The target is a DUF3221 domain-containing protein from Eubacteriales: MKKLLMLISIISLFTVGCTSNNSNEKGKIDIRGKVTSINIDGDNSTILVEGKLEDDTNYDEAYITITKDTKIQKYDMDDSFNSSELELGFIVEVIFEGPVKETSPAQGTAKVLKIISE

The starting design is an antibody Fv: VH: EVQLVESGGGLVKPGGSLRLSCAASGFTFSRQWMNWVRQAPGKGLEWVGRIRRESYGSPTDYAAPVKGRFTISRDDSKNTLYLQMNSLKSEDTAVYYCTTDTVEFGPFKEYSYWGQGTLVTVSS VL: QSVLTQPPSVSGAPGQRVTISCTGSSSNIGVDPGVYWYQQLPGTAPKLIIYGNDKRPSGVPDRFSASKSGPSASLAITGLQAEDEADYYCQSWDYSLRISWVFGTGTKVTVL

Co-folded model of the target and the binder:
Amino acid sequence: MKKLLMLISIISLFTVGCTSNNSNEKGKIDIRGKVTSINIDGDNSTILVEGKLEDDTNYDEAYITITKDTKIQKYDMDDSFNSSELELGFIVEVIFEGPVKETSPAQGTAKVLKIISE
Amino acid sequence: EVQLVESGGGLVKPGGSLRLSCAASGFTFSRQWMNWVRQAPGKGLEWVGRIRRESYGSPTDYAAPVKGRFTISRDDSKNTLYLQMNSLKSEDTAVYYCTTDTVEFGPFKEYSYWGQGTLVTVSS
Amino acid sequence: QSVLTQPPSVSGAPGQRVTISCTGSSSNIGVDPGVYWYQQLPGTAPKLIIYGNDKRPSGVPDRFSASKSGPSASLAITGLQAEDEADYYCQSWDYSLRISWVFGTGTKVTVL
């Protein structure tokens, strides 16, 4: 039985020059950018997403783990897609599940990945 | 190879100011989040703060003991990280390190790069 | 400010195994996907010897290992050697307010 995936927009306040709220106030999308690398390791895939920080995003570059629980969507369709359908050059929007490790690049696990452009 | 070299440490009286520099080479400095960590003589490591890369507007975060007194800045054209220390106290006496963490693509190995440190002594 | 608790010192004879505990909380070690461990030899900067809870950087001997369980982490050194005499620190990200770093209190390893 497919679960209805409701995209929950997380309203985050990003204050220029004040970094005290970053961990508790996030953009609606954690990262938006191009898939520039893909590594498949057993049941999980890891992708590199590179983009620019935008008003509604929190990160501009991240390694992102895609698990069996990650919801992958195309063009606002609610269909579940397999991580093997991701290709280099796709533009994606990602919402992370759980804590982000703030290395350079950042590291996170995808809760929702939406393919915006192929 | 990656190098981080701190400078600007020295002796300063309480209430004084000092500016530390960290010269970076061997990596793309403008893409890195940078941190300052200090270690008082005979004591443990203590995070001082960080500065995000310029694409984020270079926002900063500070540990509570230094907030309002210390300012981290960066000049990407010079590959240099700075720590401005004002209203110095005796408990600020420490070796100050600049450091950054990175992730290598492919094997996803993580690396932590540290400078040699520069000693700041706050004493009357 | 949060700290991770470590024993102040541990000791062992050459060839023995020593372990170093690192106790944090649900806001740091308990949720951090990758705890770090550092070795600091006298007069030198810290060197990363464990990342990702249990992974060794290149060049770190396999006699160093680590694990994490809930809010606690542990470093083990087997086959203890004289050059292992150093200070050891755990480190975690802390997520209670903004994302920040927190270090352990440090453990001096003495080789008898």

The site centers on the target's loop from Pro99 to Pro105, which presents Lys101 and Glu102. Nearby lie Tyr59, the acidic Asp60 and Glu61, and a strand surface bearing Ser37, Asn39, Thr46 and Tyr63. Numbering is sequential along each chain, not by an antibody scheme, and residues without a chain label are the target's. All structures and binding outcomes here are computed rather than measured.

The first mutant combines heavy-chain Y56H, F105Y and F108G. The CDR-H2 tyrosine lies against Leu53, Tyr59 and Asp60, hydrogen-bonding to the last. In CDR-H3, the first phenylalanine touches Ser37 and Tyr63, the second Asn39, Thr46 and Tyr63. If these substitutions go ahead, the starting design is predicted to remain by far the better binder. No reliable pose emerges, and although lost aromatic packing is a plausible cause, the blame cannot be divided.

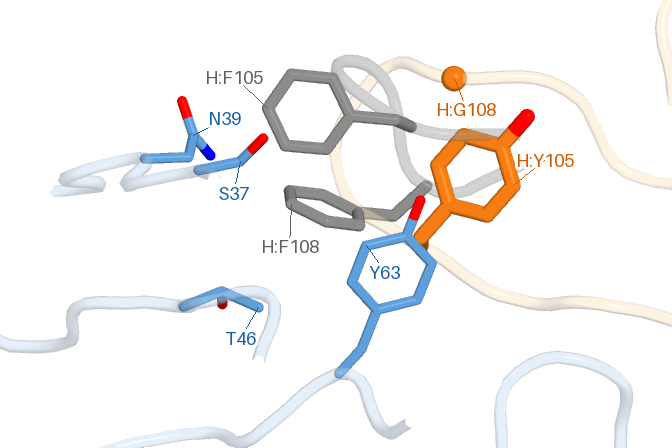
Heavy-chain F105Y and F108G are overlaid on the earlier pose, old side chains gray and new ones orange, with target Ser37, Asn39, Thr46 and Tyr63 in blue. In every panel, a dashed line is a polar contact in that particular model; the description keeps to bonds found in a majority of the models.

The binder is next altered by heavy-chain Y56M, at the same tyrosine, and light-chain I99D, at a CDR-L3 isoleucine touching Ser23 and Glu102. Its predicted grip loosens greatly. The pose is uncertain, but methionine cannot supply the tyrosine's hydroxyl, and aspartate may repel Glu102.

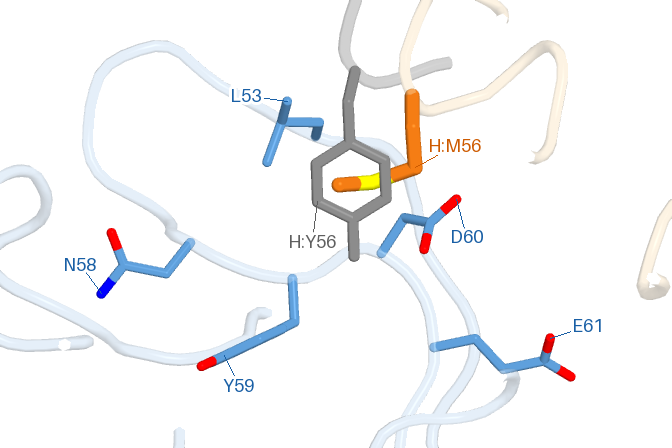
Heavy-chain Y56M is shown with Leu53, Tyr59 and Asp60.

Heavy-chain R52T and F105V replace a CDR-H2 arginine paired with Glu102 and the ring against Ser37 and Tyr63. As modeled, they appear to impair binding severely. There is no dependable pose to inspect, though losing the salt bridge is a reasonable suspect.

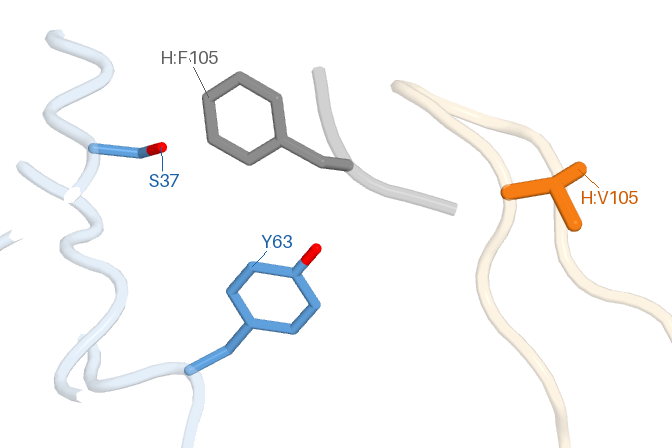
Heavy-chain F105V is overlaid on the earlier pose beside Ser37 and Tyr63.

Light-chain Y95I changes a CDR-L3 tyrosine that rests on Pro99 and Val100 and hydrogen-bonds to the Val100 backbone. The result is a large loss of predicted affinity. The complex cannot be placed with confidence; presumably a branched aliphatic side chain replaces neither the flat ring nor its hydroxyl.

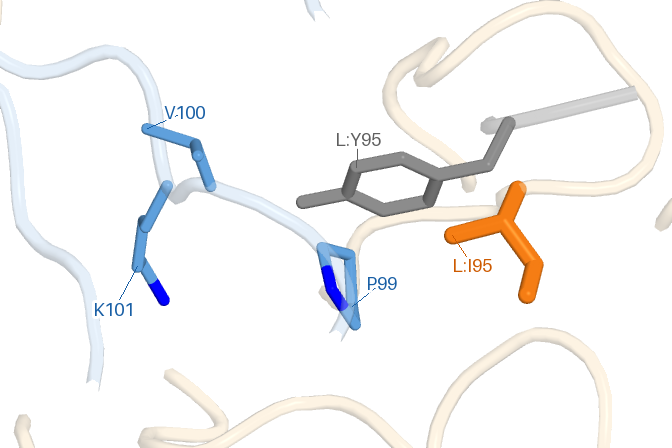
Light-chain Y95I is shown with Pro99, Val100 and Lys101.

Heavy-chain F105G removes the side chain that meets Ser37 and Tyr63. Predicted binding improves, and this becomes the best design so far. Glycine keeps the position's backbone hydrogen bond to Tyr63, so the ring seems dispensable, and its removal may let CDR-H3 settle more comfortably.

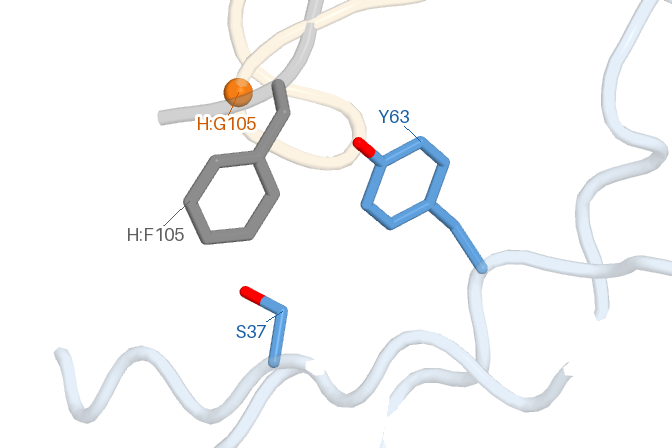
Heavy-chain F105G is shown with Ser37 and Tyr63.

On that background, light-chain I99Y enlarges the isoleucine lying against Glu102. Its predicted binding trails that of the best design so far. Tyrosine still touches Glu102, and light-chain Asp32 gains a salt bridge to Lys101, but the bridges from heavy-chain Arg50 to Glu102 and heavy-chain Glu110 to Lys101 disappear. The extra bulk may disturb this charged cluster.

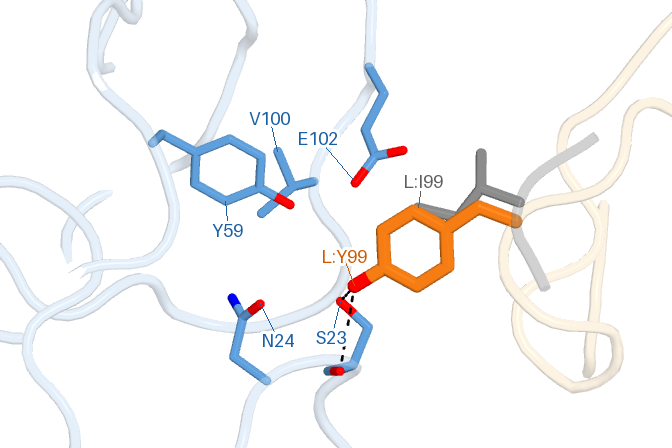
Light-chain I99Y is shown with Ser23, Tyr59, Val100 and Glu102.

Another mutant pairs light-chain I99Y with heavy-chain G106D, at a CDR-H3 glycine with no lasting target contact. If both are made, the best design so far is expected to stay ahead. The aspartate touches and hydrogen-bonds to Asn39, but the salt bridges rearrange just as before, suggesting that the tyrosine's cost persists.

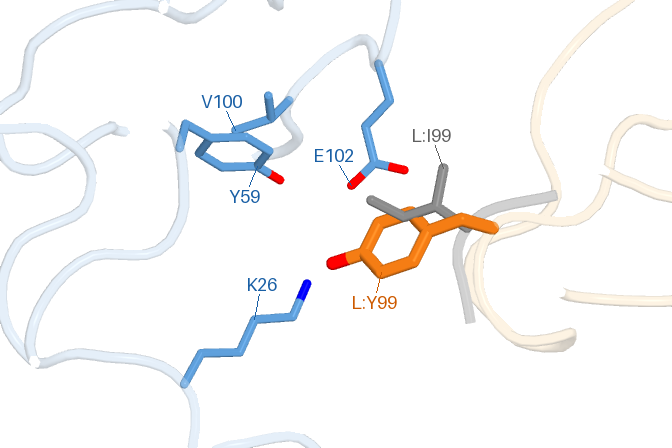
Light-chain I99Y is shown with Lys26, Tyr59, Val100 and Glu102.

Light-chain D54N alters a CDR-L2 aspartate that stays clear of the target. The modeled grip is about as it was, and the substitution is not kept. Asparagine makes no stable contact either, which probably explains the indifference.

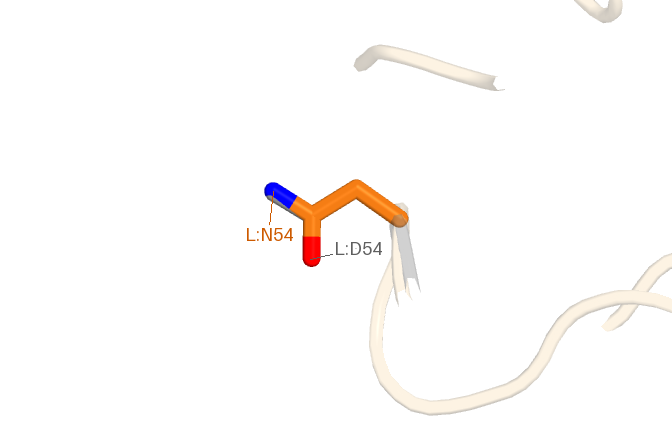
Light-chain D54N is shown with the old binder overlaid on the new pose and no target residue near enough to draw.

Heavy-chain G106A, at the uncontacted glycine, comes with light-chain G34Y and I99V, where a CDR-L1 glycine bonds through its backbone to Lys101 and the isoleucine meets Glu102. In the model, the combination badly impairs binding. The pose shifts: alanine grazes Ser37, tyrosine only brushes Lys3, Lys101 and Gln107, and valine lands on Leu7. Heavy-chain Arg50 and Glu110 lose their salt bridges. Crowding near Lys101 could be responsible, though no substitution is isolated.

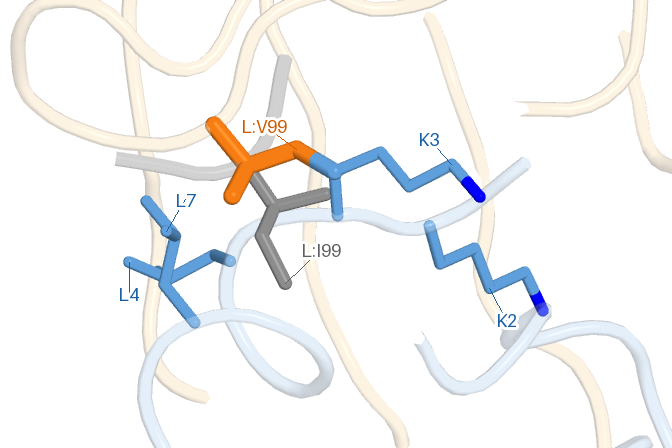
Light-chain I99V is shown with Lys2, Lys3, Leu4 and Leu7, the old binder overlaid on the new pose.

Heavy-chain T102D and light-chain Y95T change a CDR-H3 threonine grazing Ser104 and the tyrosine on Pro99 and Val100. Predicted affinity falls steeply. No trustworthy pose remains, consistent with a need for that tyrosine, although the added acid may contribute.

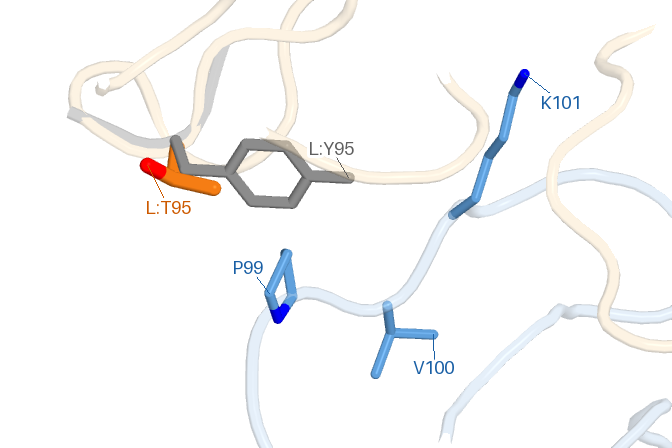
Light-chain Y95T is overlaid on the earlier pose beside Pro99, Val100 and Lys101.

Light-chain Y36F and Y95K replace the tyrosines against Lys101 and against Pro99 and Val100, respectively. Computed binding worsens sharply. The pose is again unresolved; lysine gives up the ring and might also be repelled by Lys101, while the phenylalanine's effect cannot be separated.

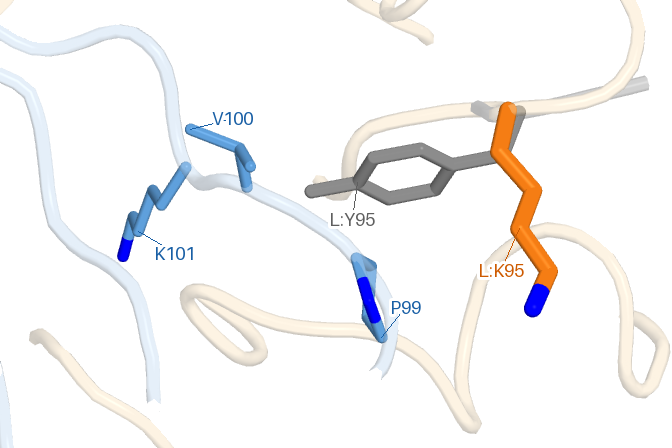
Light-chain Y95K is overlaid on the earlier pose beside Pro99, Val100 and Lys101.

Heavy-chain D101N and light-chain D32G remove two acids: the first touches Thr103 and pairs backbone to backbone with Ser104, while the second just reaches Lys101. Predicted binding resembles that of the best design so far, and neither is kept. Asparagine preserves the backbone bond, and glycine skims Pro99. Light-chain Gly34 and Tyr36 release Lys101, perhaps offset by heavy-chain Gln32 bonding to Ser104 and light-chain Pro33 meeting Pro99.

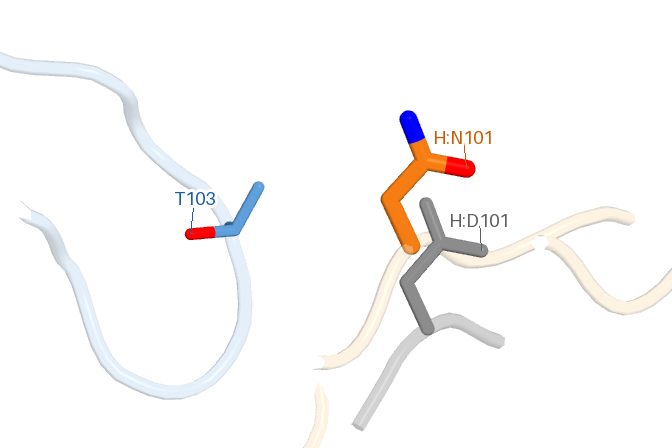
Heavy-chain D101N is shown with Thr103.

Heavy-chain W33F and light-chain W93E replace two tryptophans, one in CDR-H1 against Glu102, the other in CDR-L3 against Lys101 and Glu102. With both made, the best design so far is predicted to be outperformed, so the pair carries forward. Phenylalanine retains the packing and a backbone bond to Ser104, while glutamate lies along Lys101 and hydrogen-bonds to the Glu102 backbone. Light-chain Asp32 and Pro33 engage Lys101 as heavy-chain Glu110 lets go, and heavy-chain Ser55 loses its bond to Asp60. A less bulky, more acidic surround may suit the lysine, but the credit belongs to the pair.

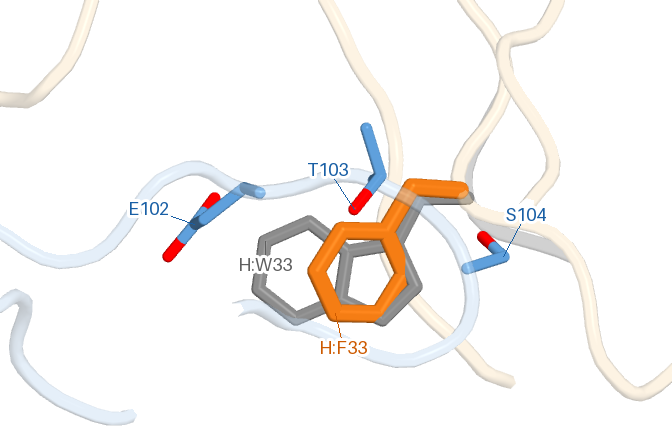
Heavy-chain W33F is shown with Glu102, Thr103 and Ser104, the old binder overlaid on the new pose.

That design is altered by heavy-chain R53S and G106D with light-chain V31A. The arginine bridges Asp60 and Glu61, the glycine now grazes Tyr63, and the valine rests on Pro99. The predicted grip tightens, and all three are kept. In a shifted pose, aspartate hydrogen-bonds to Ser37 and lies against Asn39, serine has no lasting contact, and alanine only brushes Pro99. Heavy-chain Phe33 settles on Thr103 and Ser104, ceding its backbone bond to heavy-chain Arg31, and heavy-chain Arg50 leaves Glu102. The new seating apparently outweighs the lost salt bridges, though no single substitution can claim it.

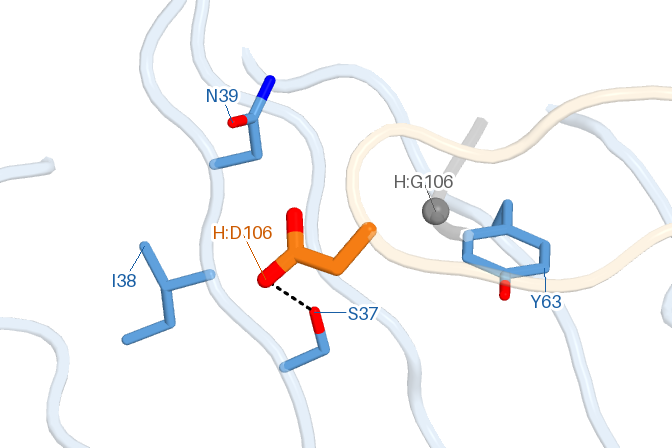
Heavy-chain G106D is shown with Ser37, Ile38, Asn39 and Tyr63.

Heavy-chain Y56Q replaces the tyrosine spanning Leu53, Tyr59 and Asp60. This mutant loses predicted affinity. Glutamine reaches Leu53 and the Asn58 backbone but not Tyr59 or Asp60, and several contacts around Ser104 revert. The ring and its bonds to Asp60 probably help seat the heavy chain.

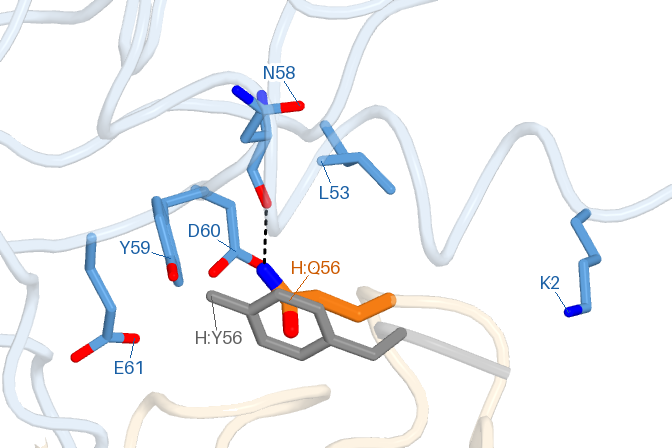
Heavy-chain Y56Q is shown with Leu53, Asn58, Tyr59 and Asp60.

Heavy-chain G57E joins light-chain D32K and R98S; of the old residues, only the aspartate holds the target, by a salt bridge to Lys101. Modeled binding worsens greatly. The pose moves, lysine skims Glu97, glutamate grazes Met1, serine stays free, and light-chain Gly34 loses Lys101. Charge reversal beside Lys101 is the likeliest cause, though it is not tested alone.

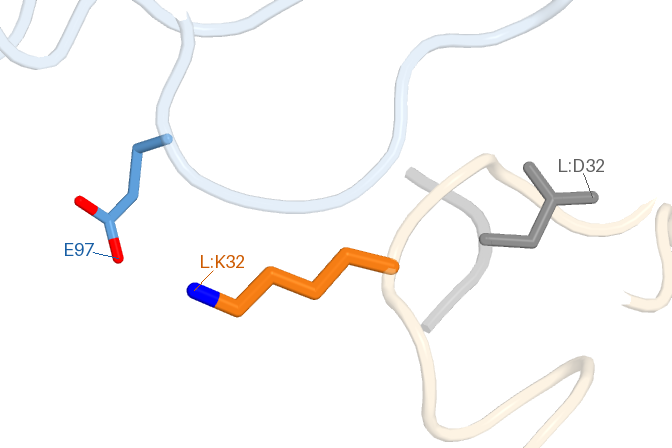
Light-chain D32K is shown with Glu97, the old binder overlaid on the new pose.

Heavy-chain R31L changes the CDR-H1 arginine that pairs with Glu61 and bonds through its backbone to Ser104. Predicted binding falls behind that of the best design so far. Leucine scarcely reaches Ser104, and heavy-chain Phe33 and Asp101 return to their earlier backbone bonds with it. The salt bridge likely helps hold the shifted pose.

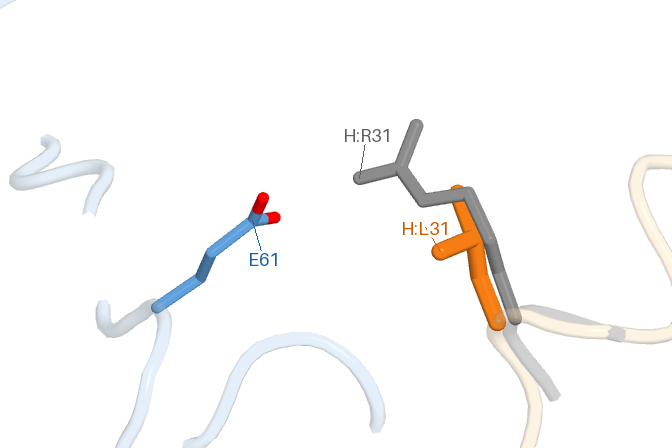
Heavy-chain R31L is shown with Glu61.

The best design overall carries heavy-chain W33F, R53S, F105G and G106D with light-chain V31A and W93E. Its interface is confidently modeled, and it is predicted to bind far better than the start: VH: EVQLVESGGGLVKPGGSLRLSCAASGFTFSRQFMNWVRQAPGKGLEWVGRIRSESYGSPTDYAAPVKGRFTISRDDSKNTLYLQMNSLKSEDTAVYYCTTDTVEGDPFKEYSYWGQGTLVTVSS VL: QSVLTQPPSVSGAPGQRVTISCTGSSSNIGADPGVYWYQQLPGTAPKLIIYGNDKRPSGVPDRFSASKSGPSASLAITGLQAEDEADYYCQSEDYSLRISWVFGTGTKVTVL

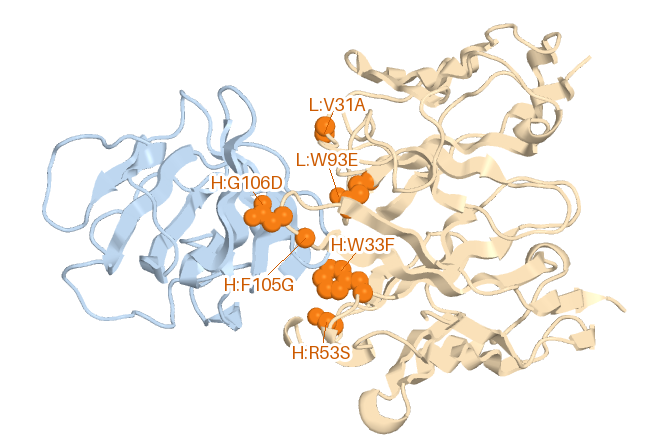
The final complex shows the target in pale blue and the binder in pale orange, with side chains that differ from the start as orange spheres.

For this target, the predictions favor two tyrosine anchors: light-chain Tyr95 at Pro99 and Val100, and heavy-chain Tyr56 at Leu53, Tyr59 and Asp60. Every mutant replacing either fares worse. They also favor complementary charge, with heavy-chain Arg31 facing Glu61 and, on evidence from combined substitutions only, heavy-chain Arg52 facing Glu102 and light-chain Asp32 and Glu93 flanking Lys101. Across the strands, the favored arrangement has a minimal heavy-chain Gly105 bonding to Tyr63, a polar heavy-chain Asp106 at Ser37 and Asn39, and an aromatic heavy-chain Phe108 over Thr46 and Tyr63. The predictions discourage a bulky ring at light-chain position 99 and, more tentatively, bulk at light-chain position 34 or positive charge beside Lys101.